The target was a DUF11 domain-containing protein from Pseudonocardiaceae.

Target sequence: MLTTAALLAATLLSGAANVPLPARADISVDLALTSTIVLPGARVELSITNHGPEPLTSATIVVRFGADAGVAQPAPCTFDAAADTLTCPFGPLPVGGTATISTTTYFLLGGPPTRFANTAARTVSTPLDPNSANDTDSEYCTYLGGGFPPPPVPTLYC

Starting antibody Fv, numbered sequentially along each chain: VH: QVQLVESGGGVVQPGRSLRLSCAASGFTFNYHAMHWVRQAPGKGLEWVALIGWNGEGTYYADSVKGRFTISRDNSKNTVYLQVNTLRAEDTALYYCARLNYVKSSKMALFLDYWGQGTLVTVSS VL: QSVLTQPPSVSAAPGQMVTISCSGSSSLIEKKTVSWYQHLPGTAPKLLIYDDSSRPSGIPDRFSGSKSGTSVTLGITGLQTGDEADYYCGTFDDNLDRFVFGGGTKLTVL

Structure prediction before any mutation:
Amino acid sequence: MLTTAALLAATLLSGAANVPLPARADISVDLALTSTIVLPGARVELSITNHGPEPLTSATIVVRFGADAGVAQPAPCTFDAAADTLTCPFGPLPVGGTATISTTTYFLLGGPPTRFANTAARTVSTPLDPNSANDTDSEYCTYLGGGFPPPPVPTLYC
Amino acid sequence: QVQLVESGGGVVQPGRSLRLSCAASGFTFNYHAMHWVRQAPGKGLEWVALIGWNGEGTYYADSVKGRFTISRDNSKNTVYLQVNTLRAEDTALYYCARLNYVKSSKMALFLDYWGQGTLVTVSS
Amino acid sequence: QSVLTQPPSVSAAPGQMVTISCSGSSSLIEKKTVSWYQHLPGTAPKLLIYDDSSRPSGIPDRFSGSKSGTSVTLGITGLQTGDEADYYCGTFDDNLDRFVFGGGTKLTVL
Repeated sequence: MLTTAALLAATLLSGAANVPLPARADISVDLALTSTIVLPGARVELSITNHGPEPLTSATIVVRFGADAGVAQPAPCTFDAAADTLTCPFGPLPVGGTATISTTTYFLLGGPPTRFANTAARTVSTPLDPNSANDTDSEYCTYLGGGFPPPPVPTLYC
Repeated sequence: QVQLVESGGGVVQPGRSLRLSCAASGFTFNYHAMHWVRQAPGKGLEWVALIGWNGEGTYYADSVKGRFTISRDNSKNTVYLQVNTLRAEDTALYYCARLNYVKSSKMALFLDYWGQGTLVTVSS
Repeated sequence: QSVLTQPPSVSAAPGQMVTISCSGSSSLIEKKTVSWYQHLPGTAPKLLIYDDSSRPSGIPDRFSGSKSGTSVTLGITGLQTGDEADYYCGTFDDNLDRFVFGGGTKLTVL
């Protein structure tokens, strides 16, 4: 599949008629998790920033949890319990703007100590995002509990 | 089998203190937040306090904030409620309850097991 | 004044059906899951319904739960004298980290 940049380069080298550059919005993704205290879980803050040059019309970000999870209030996102994914729509965002969606997830932990990654990735956006380097982010949690011998105080760090 | 057994209730004068205990068995205690809920004579259920799964974080009803302290000892599978500066309106049957959660389209949270309660009577 | 509103009482004859309503804000009802509790005199409260409509093991299917908007309903069919109890709706407010009960409904089986 040719990138827009590759197509434009091929067009310019051939001397073809002027082809306007397609609209672009460079969206960076940030995922932050902060451990909750009522049950083993995390406060999820999912942010995007539009670096331009065009305003964003829409973007879809998918968060994949690295452990068996549930989400207390998934809206505006949609939670897929079988896949442990949270699909989050973002609406229009001006150049330089930041938007954040927040929710709480609880992990169904019961096995040995483990470290697991939670990832956020942009799956689609309008206009096109040409920069793949900033369209994902990962946040790790470490569960210390349930092993033999068990720790004195089980903990979850994110 | 999940069991929750409260103890430590009794008859006390206003301004005195008691320590209520809730002994838990039949489940992995340190995966669950624990709650105290009370019922005064002729009244409905009133949530009193909770403590987070690993002993971090405590939350209280406004009616008891500053006077009651919830704690837990995960090595003994026990939750405590220190009830200080007791008032006549604290007279109630005190239940301990387990917060459970299950995976669904919204994470469901509920009190699935309760003890039989321990009676606190505050009278002159 | 409870933030979850229930009728103070309901009644019906043995073998009949009743419903018990519970209403509240969107943030407590629509955006959360609701659970129902039976409190028989002299016993521990018992979970009847969780996740709006799910029954724990051992709860007969004549107990049912449903949600519509900011209102939830407990249905009890085939009433028995042993169903005479107080019934509470409840929700965990994970924004404020507290459990919230309705004011309770006394069911009388006449």

All structures and binding effects were predictions, drawn from assessing computer-built interfaces rather than from measurement.

The first variant was heavy N30->M/L99->V. N30 lay against target P154, and L99 against target L39. Assuming the binder acquired these replacements, the complex was predicted to be far less stable. No reliable binding arrangement emerged. Valine may have been too short to reach target L39, though neither replacement was tested alone.

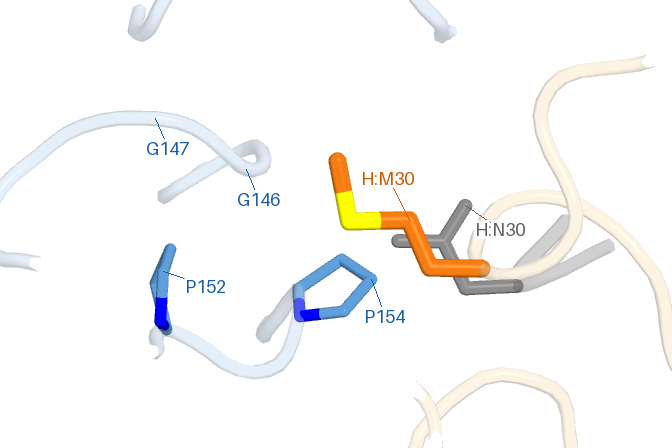
Heavy N30->M near target P152 and P154, with the old side chain gray, the new one orange and target residues blue. Each close-up shows one of several predicted models, with close polar atoms joined by dashes; the discussion ignores those that don't recur across predictions.

Next came heavy L50->A/G52->N/S105->T. L50 rested on target V38, G52 grazed target I37 and V38, and S105 skirted target V71, P74 and F79. The modeled complex suggested much looser binding than the incumbent's, the best design so far. Its placement was uncertain. Removing hydrophobic bulk while crowding a glycine site may have spoiled the fit around target V38.

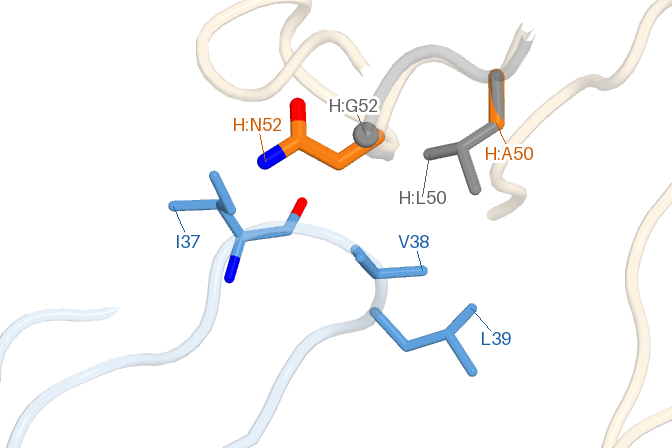
Heavy G52->N/L50->A, overlaid on the incumbent's pose, with target I37, V38 and L39.

Heavy A33->I was paired with light D94->Y. A33 contacted target V38, and D94 hydrogen-bonded to target Q73. On evaluation, this binder was predicted to bind far more weakly than the incumbent. No dependable contacts could be assigned. Both side chains grew, so crowding at either site was plausible.

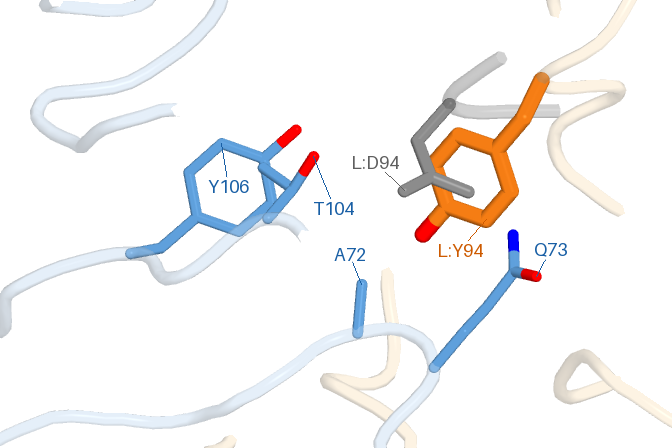
Light D94->Y, overlaid on the incumbent's pose, with target A72, Q73, T104 and Y106.

In heavy E56->D/Y59->Q, both original residues leaned on target I37. Given these replacements, the model expected essentially unaltered binding, and the incumbent stayed. Neither new residue held a consistent contact, and packing also lapsed between heavy W53 and target I37 and between heavy M107 and target V71. These contacts apparently contributed little at this stage.

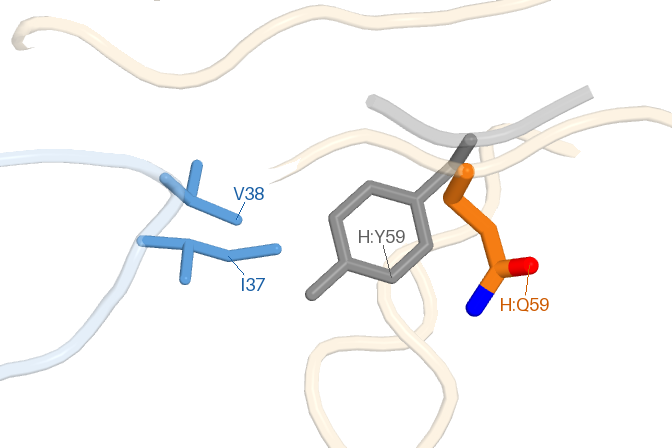
Heavy Y59->Q with target I37 and V38.

Heavy W53->M/G57->L followed. W53 made backbone hydrogen bonds with target I37 and V38 and nestled among those residues and target L39, P40, Y143 and P154 through L156. G57 brushed target I37. After these replacements, predicted affinity was much lower. The binder found no convincing position. Flexible methionine probably substituted poorly for a broad ring, although leucine at 57 could also have interfered.

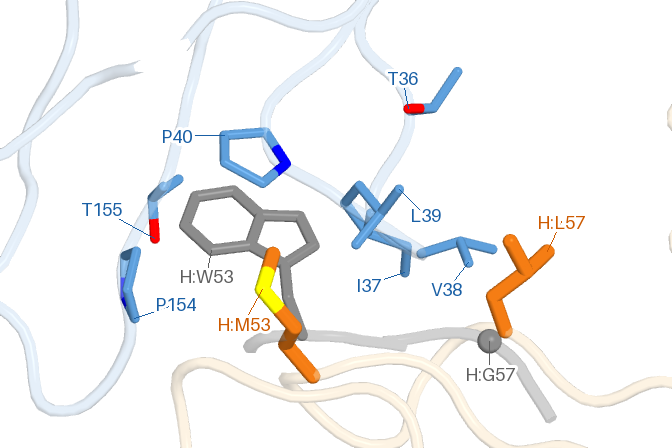
Heavy W53->M/G57->L with target I37, V38, L39, P40 and P154.

The next variant joined heavy H32->Y to light D94->R. H32 made marginal contact with target L39, while D94 hydrogen-bonded to target Q73. With this pair, the complex was expected to be far less stable, and its geometry was unresolved. This second large replacement for D94 hinted that the site preferred a compact residue, but heavy Y32 could equally have been responsible.

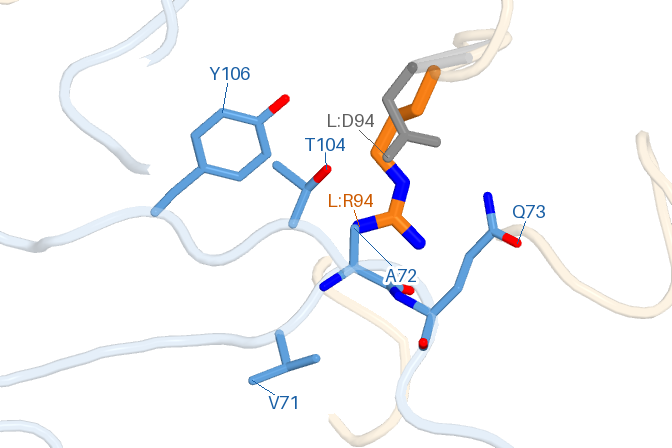
Light D94->R, overlaid on the incumbent's pose, with target A72, Q73, T104 and Y106.

Heavy W53->Y/Y101->R was combined with light K31->R. W53 lay between the target's I37 to P40 and P154 to L156 stretches. Y101 contacted target L39, Y106 and L108 and hydrogen-bonded to the target F107 backbone, while K31 grazed target A72 and Q73. Modeling suggested that the combination tightened binding, and it became the incumbent.

Y53 kept the backbone bond with target V38 and much of the packing, and added a hydrogen bond to the target L156 backbone. R101 still lay on target L39 and L108, and light R31 remained peripheral. Heavy N54 gained a hydrogen bond to target T155 and light D94 one to target T104, while heavy Y31 lost its bond to target Y143. A ring bearing a hydroxyl plausibly suited the mix of hydrophobic side chains and exposed backbone around position 53, though the credit could not be divided.

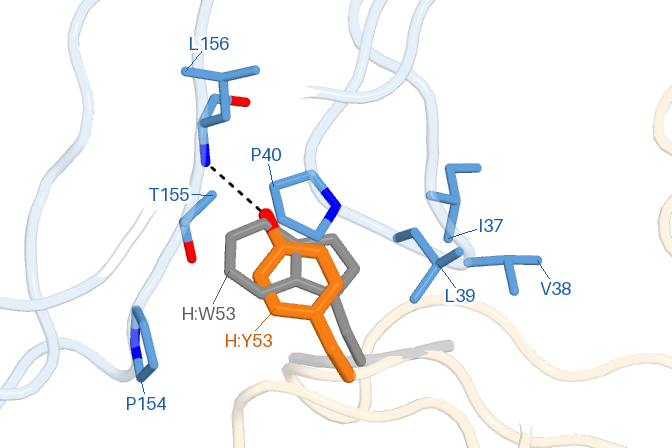
Heavy W53->Y with target V38, L39, P40, T155 and L156.

Light N95->K/D97->E came next. N95 hydrogen-bonded to target Q73, and D97 touched target V38 and formed a salt bridge with target R43. This binder was predicted to bind more strongly than the incumbent and replaced it. K95 traded the Q73 contact for a bond from its backbone to target R43. E97 kept the salt bridge, spread across target T36, I37 and V38, and hydrogen-bonded to the backbone of the latter two. Glutamate's extra methylene probably let it reach both the arginine and the loop, though K95 may have contributed.

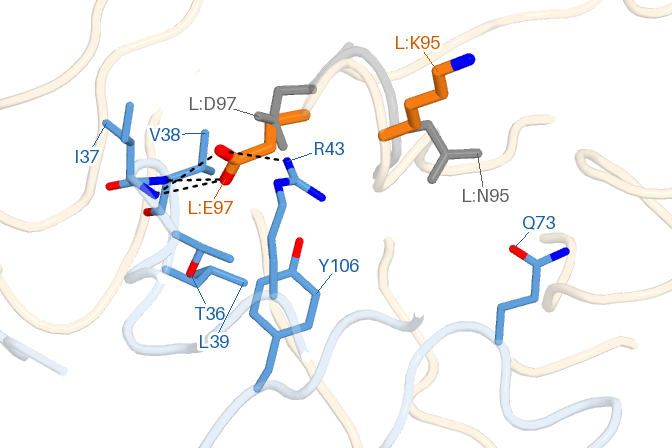
Light D97->E/N95->K with target T36, I37, V38, R43 and Q73.

In heavy Y53->W/N54->G/E56->R, Y53 held the hydrogen bond to the target L156 backbone, N54 contacted target V153 and P154 and bonded to target T155, and E56 skimmed target I37. Given these replacements, the model expected diminished binding. W53 regained target Y143 and bonded to the target I37 backbone, and R56 reached target T155. However, the hydrogen bonds to target T155 and L156 were gone, and G54 scarcely met the target. Those polar links may have mattered more than a larger ring.

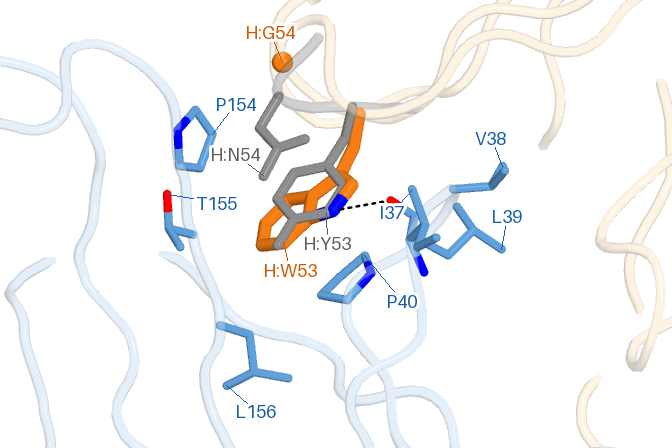
Heavy Y53->W/N54->G with target V38, P40, P154, T155 and L156.

Heavy G57->N/K103->E was then tried. G57 just reached target I37. K103 formed salt bridges with target D68 and D84, hydrogen-bonded to the backbone of target A69 and A81, and lay along target F79 and L108. After these replacements, computed affinity was far lower, with no trustworthy arrangement of the complex. Placing a carboxylate beside the target's aspartates would turn attraction into repulsion, the likeliest explanation, although N57 was not tested separately.

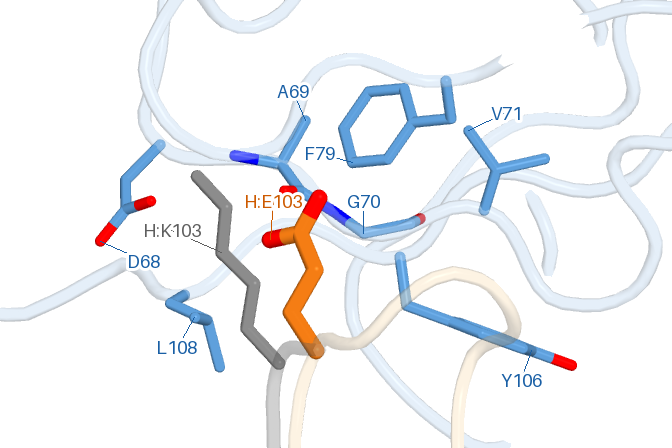
Heavy K103->E, overlaid on the incumbent's pose, with target D68, A69, F79 and L108.

The following variant was light R31->D/E97->V. R31 now rested on target Q73, and E97 engaged target T36 through V38 and R43. Assuming both replacements, the complex was predicted to be far less stable. The model could not settle on an interface. Valine could supply neither a salt bridge nor side-chain hydrogen bonds, which offered one explanation, but the charge reversal at 31 was also a candidate.

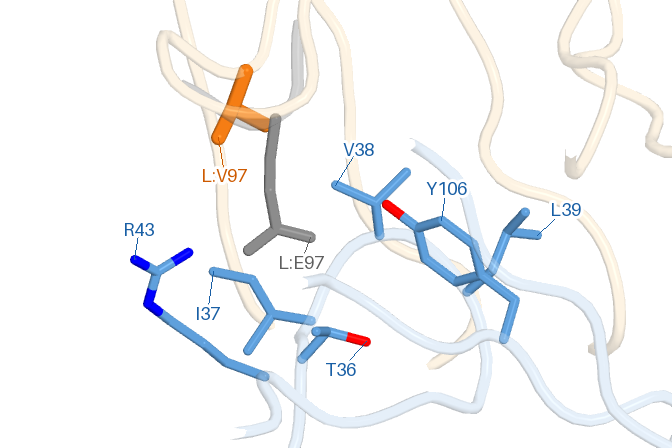
Light E97->V with target T36, I37, V38 and R43.

Light R31->D/K32->G altered neighbors that sat against target Q73 and, in the case of K32, only brushed target A72 and Q73. The modeled complex suggested tighter binding, and the variant became the incumbent. D31 lay along target Q73, P74 and A75 and hydrogen-bonded to the A75 backbone, while G32 remained marginal. Light S27 and D94 gained backbone-mediated bonds with target Q73, though D94 lost its bond to target T104. Shedding long cationic side chains may have let this loop settle closer. Since D31 was tolerated here, E97->V looked the likelier cause of the previous loss.

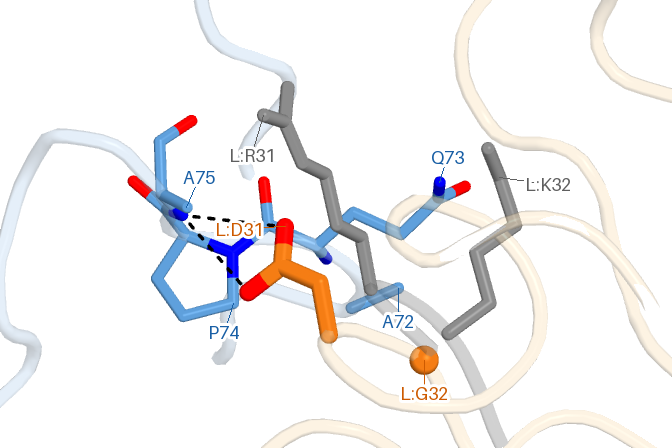
Light R31->D/K32->G with target A72, Q73, P74 and A75.

In light L28->I/D94->T, L28 grazed target Q73, while D94 contacted target A72, Q73 and T104 and made backbone-mediated bonds with Q73. Evaluation predicted weaker binding than the incumbent's. I28 had no stable contact. T94 kept target A72 and a bond to target Q73, and its backbone bonded to target R43, but it left target T104. Light S27 also lost its bond to target Q73. Small size and polarity were perhaps not enough to stand in for aspartate, though I28 may have disturbed the neighboring loop.

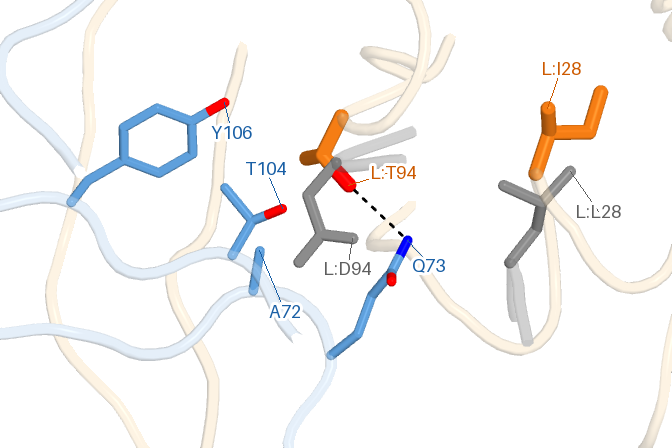
Light D94->T/L28->I with target A72, Q73, T104 and Y106.

Heavy E56->I was paired with light D94->L. E56 had no persistent contact by then, and D94 still bonded with target Q73 and touched target A72 and T104. The model expected diminished binding from this pair. I56 only skimmed target T155. L94 packed against target A72 and Q73 but made no hydrogen bonds. Leucine resembles aspartate in shape, so lost polarity was a reasonable suspect, although heavy N30, A33 and M107 also lost contacts.

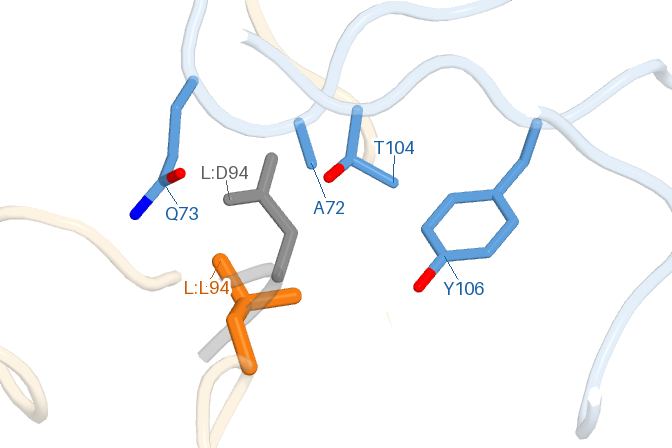
Light D94->L with target A72, Q73, T104 and Y106.

Heavy Y31->R/G57->T followed. Y31 lay on target G110 and hydrogen-bonded to its backbone, while G57 brushed target I37. After these replacements, predicted affinity was higher, and the variant became the incumbent. R31 made only glancing contacts, including target L109 through G111 and Y143. T57 packed against target V38, as heavy Y53 and Y59 did once more, and heavy N54 gained target V153. Compact, branched threonine may have completed the enclosure of that valine, where leucine and asparagine had appeared only in much poorer variants. The contacts did not reveal what R31 contributed.

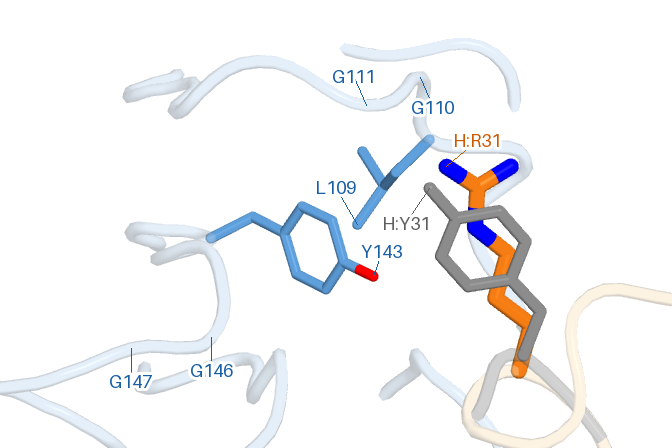
Heavy Y31->R with target L109, G110, G111 and Y143.

Heavy S105->K was combined with light L28->F. S105 skirted target F79 and A81, and L28 skirted target Q73. With these replacements, the complex was predicted to be about as stable as before, so the incumbent stayed. Both new residues kept the same faint contacts. Heavy T57 gained target I37, while heavy R101 lost target P40 and heavy N54 lost target V153. The replaced positions seemed peripheral enough to accept more bulk without benefit.

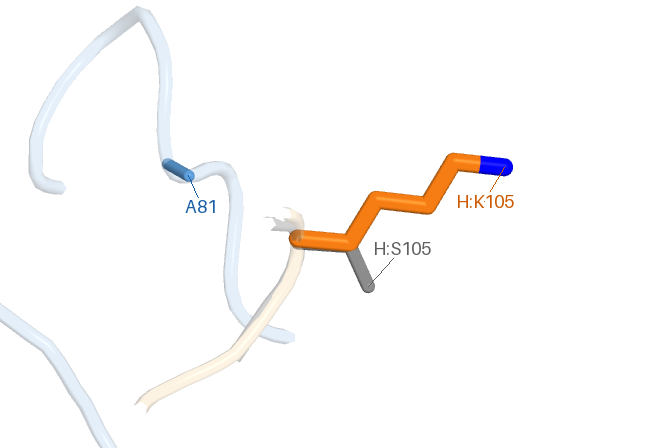
Heavy S105->K with target A81.

In heavy R101->K/K103->S/L109->V, R101 hydrogen-bonded to the backbone of target P40 and F107 and contacted target P40 and L108. K103 paired with target D68 and D84, and L109 rested on target Y106. Modeling suggested that the combination greatly loosened binding, and no credible docking emerged. Serine could not form the salt bridges, lysine offered fewer hydrogen-bond donors than arginine, and valine shortened a hydrophobic contact. Any of these might have contributed.

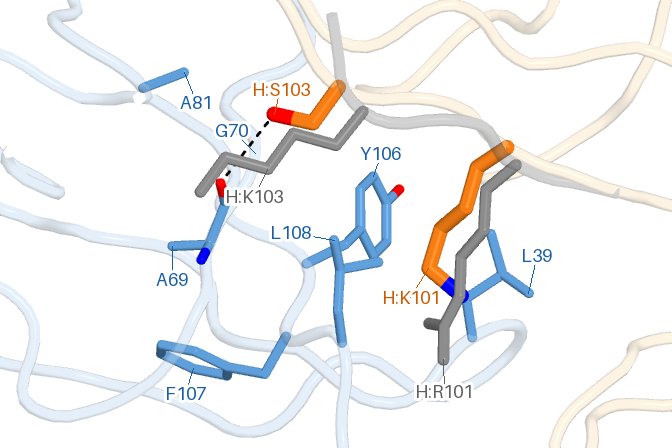
Heavy K103->S/R101->K with target L39, A69, A81, F107 and L108.

The best design overall carried heavy Y31->R/W53->Y/G57->T/Y101->R and light K31->D/K32->G/N95->K/D97->E. It was predicted to bind far better than the starting antibody, with a confidently modeled interface.

Final sequence: VH: QVQLVESGGGVVQPGRSLRLSCAASGFTFNRHAMHWVRQAPGKGLEWVALIGYNGETTYYADSVKGRFTISRDNSKNTVYLQVNTLRAEDTALYYCARLNRVKSSKMALFLDYWGQGTLVTVSS VL: QSVLTQPPSVSAAPGQMVTISCSGSSSLIEDGTVSWYQHLPGTAPKLLIYDDSSRPSGIPDRFSGSKSGTSVTLGITGLQTGDEADYYCGTFDDKLERFVFGGGTKLTVL

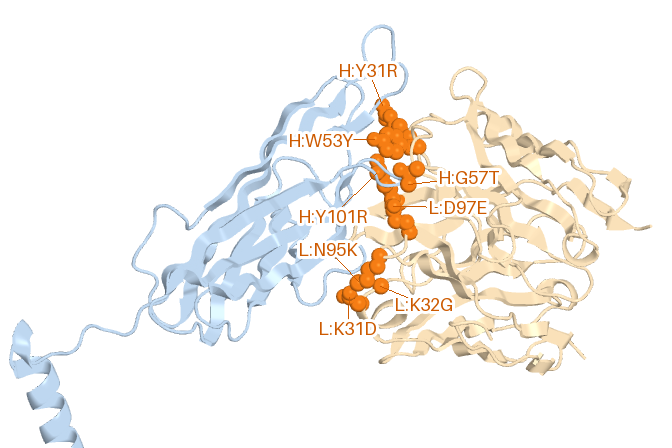
The whole final complex, with the target pale blue, the binder pale orange and side chains that differ from the start as orange spheres.

The predictions favored close packing around target V38 and L39, supplied by heavy A33, L50, T57, Y59 and L99. They favored an aromatic residue at heavy 53, with tyrosine and neighboring N54 hydrogen-bonding to target L156 and T155. The acidic site at target D68 and D84 appeared to want lysine at heavy 103, while heavy R101 reached the target backbone nearby and hydrophobic heavy M107 and L109 covered target Y106. On the light chain, they favored aspartates at 31 and 94 along the target Q73 loop and glutamate at 97 against target I37 and V38.

The changes to avoid were removing the ring at heavy 53, the positive charge at heavy 103 or the acid at light 94 or 97, and reshaping the close-fitting residues around target V38 and L39. Heavy 56 and 105 and light 28 offered no evident gain. Because every variant combined replacements, these preferences for single positions remained inferences.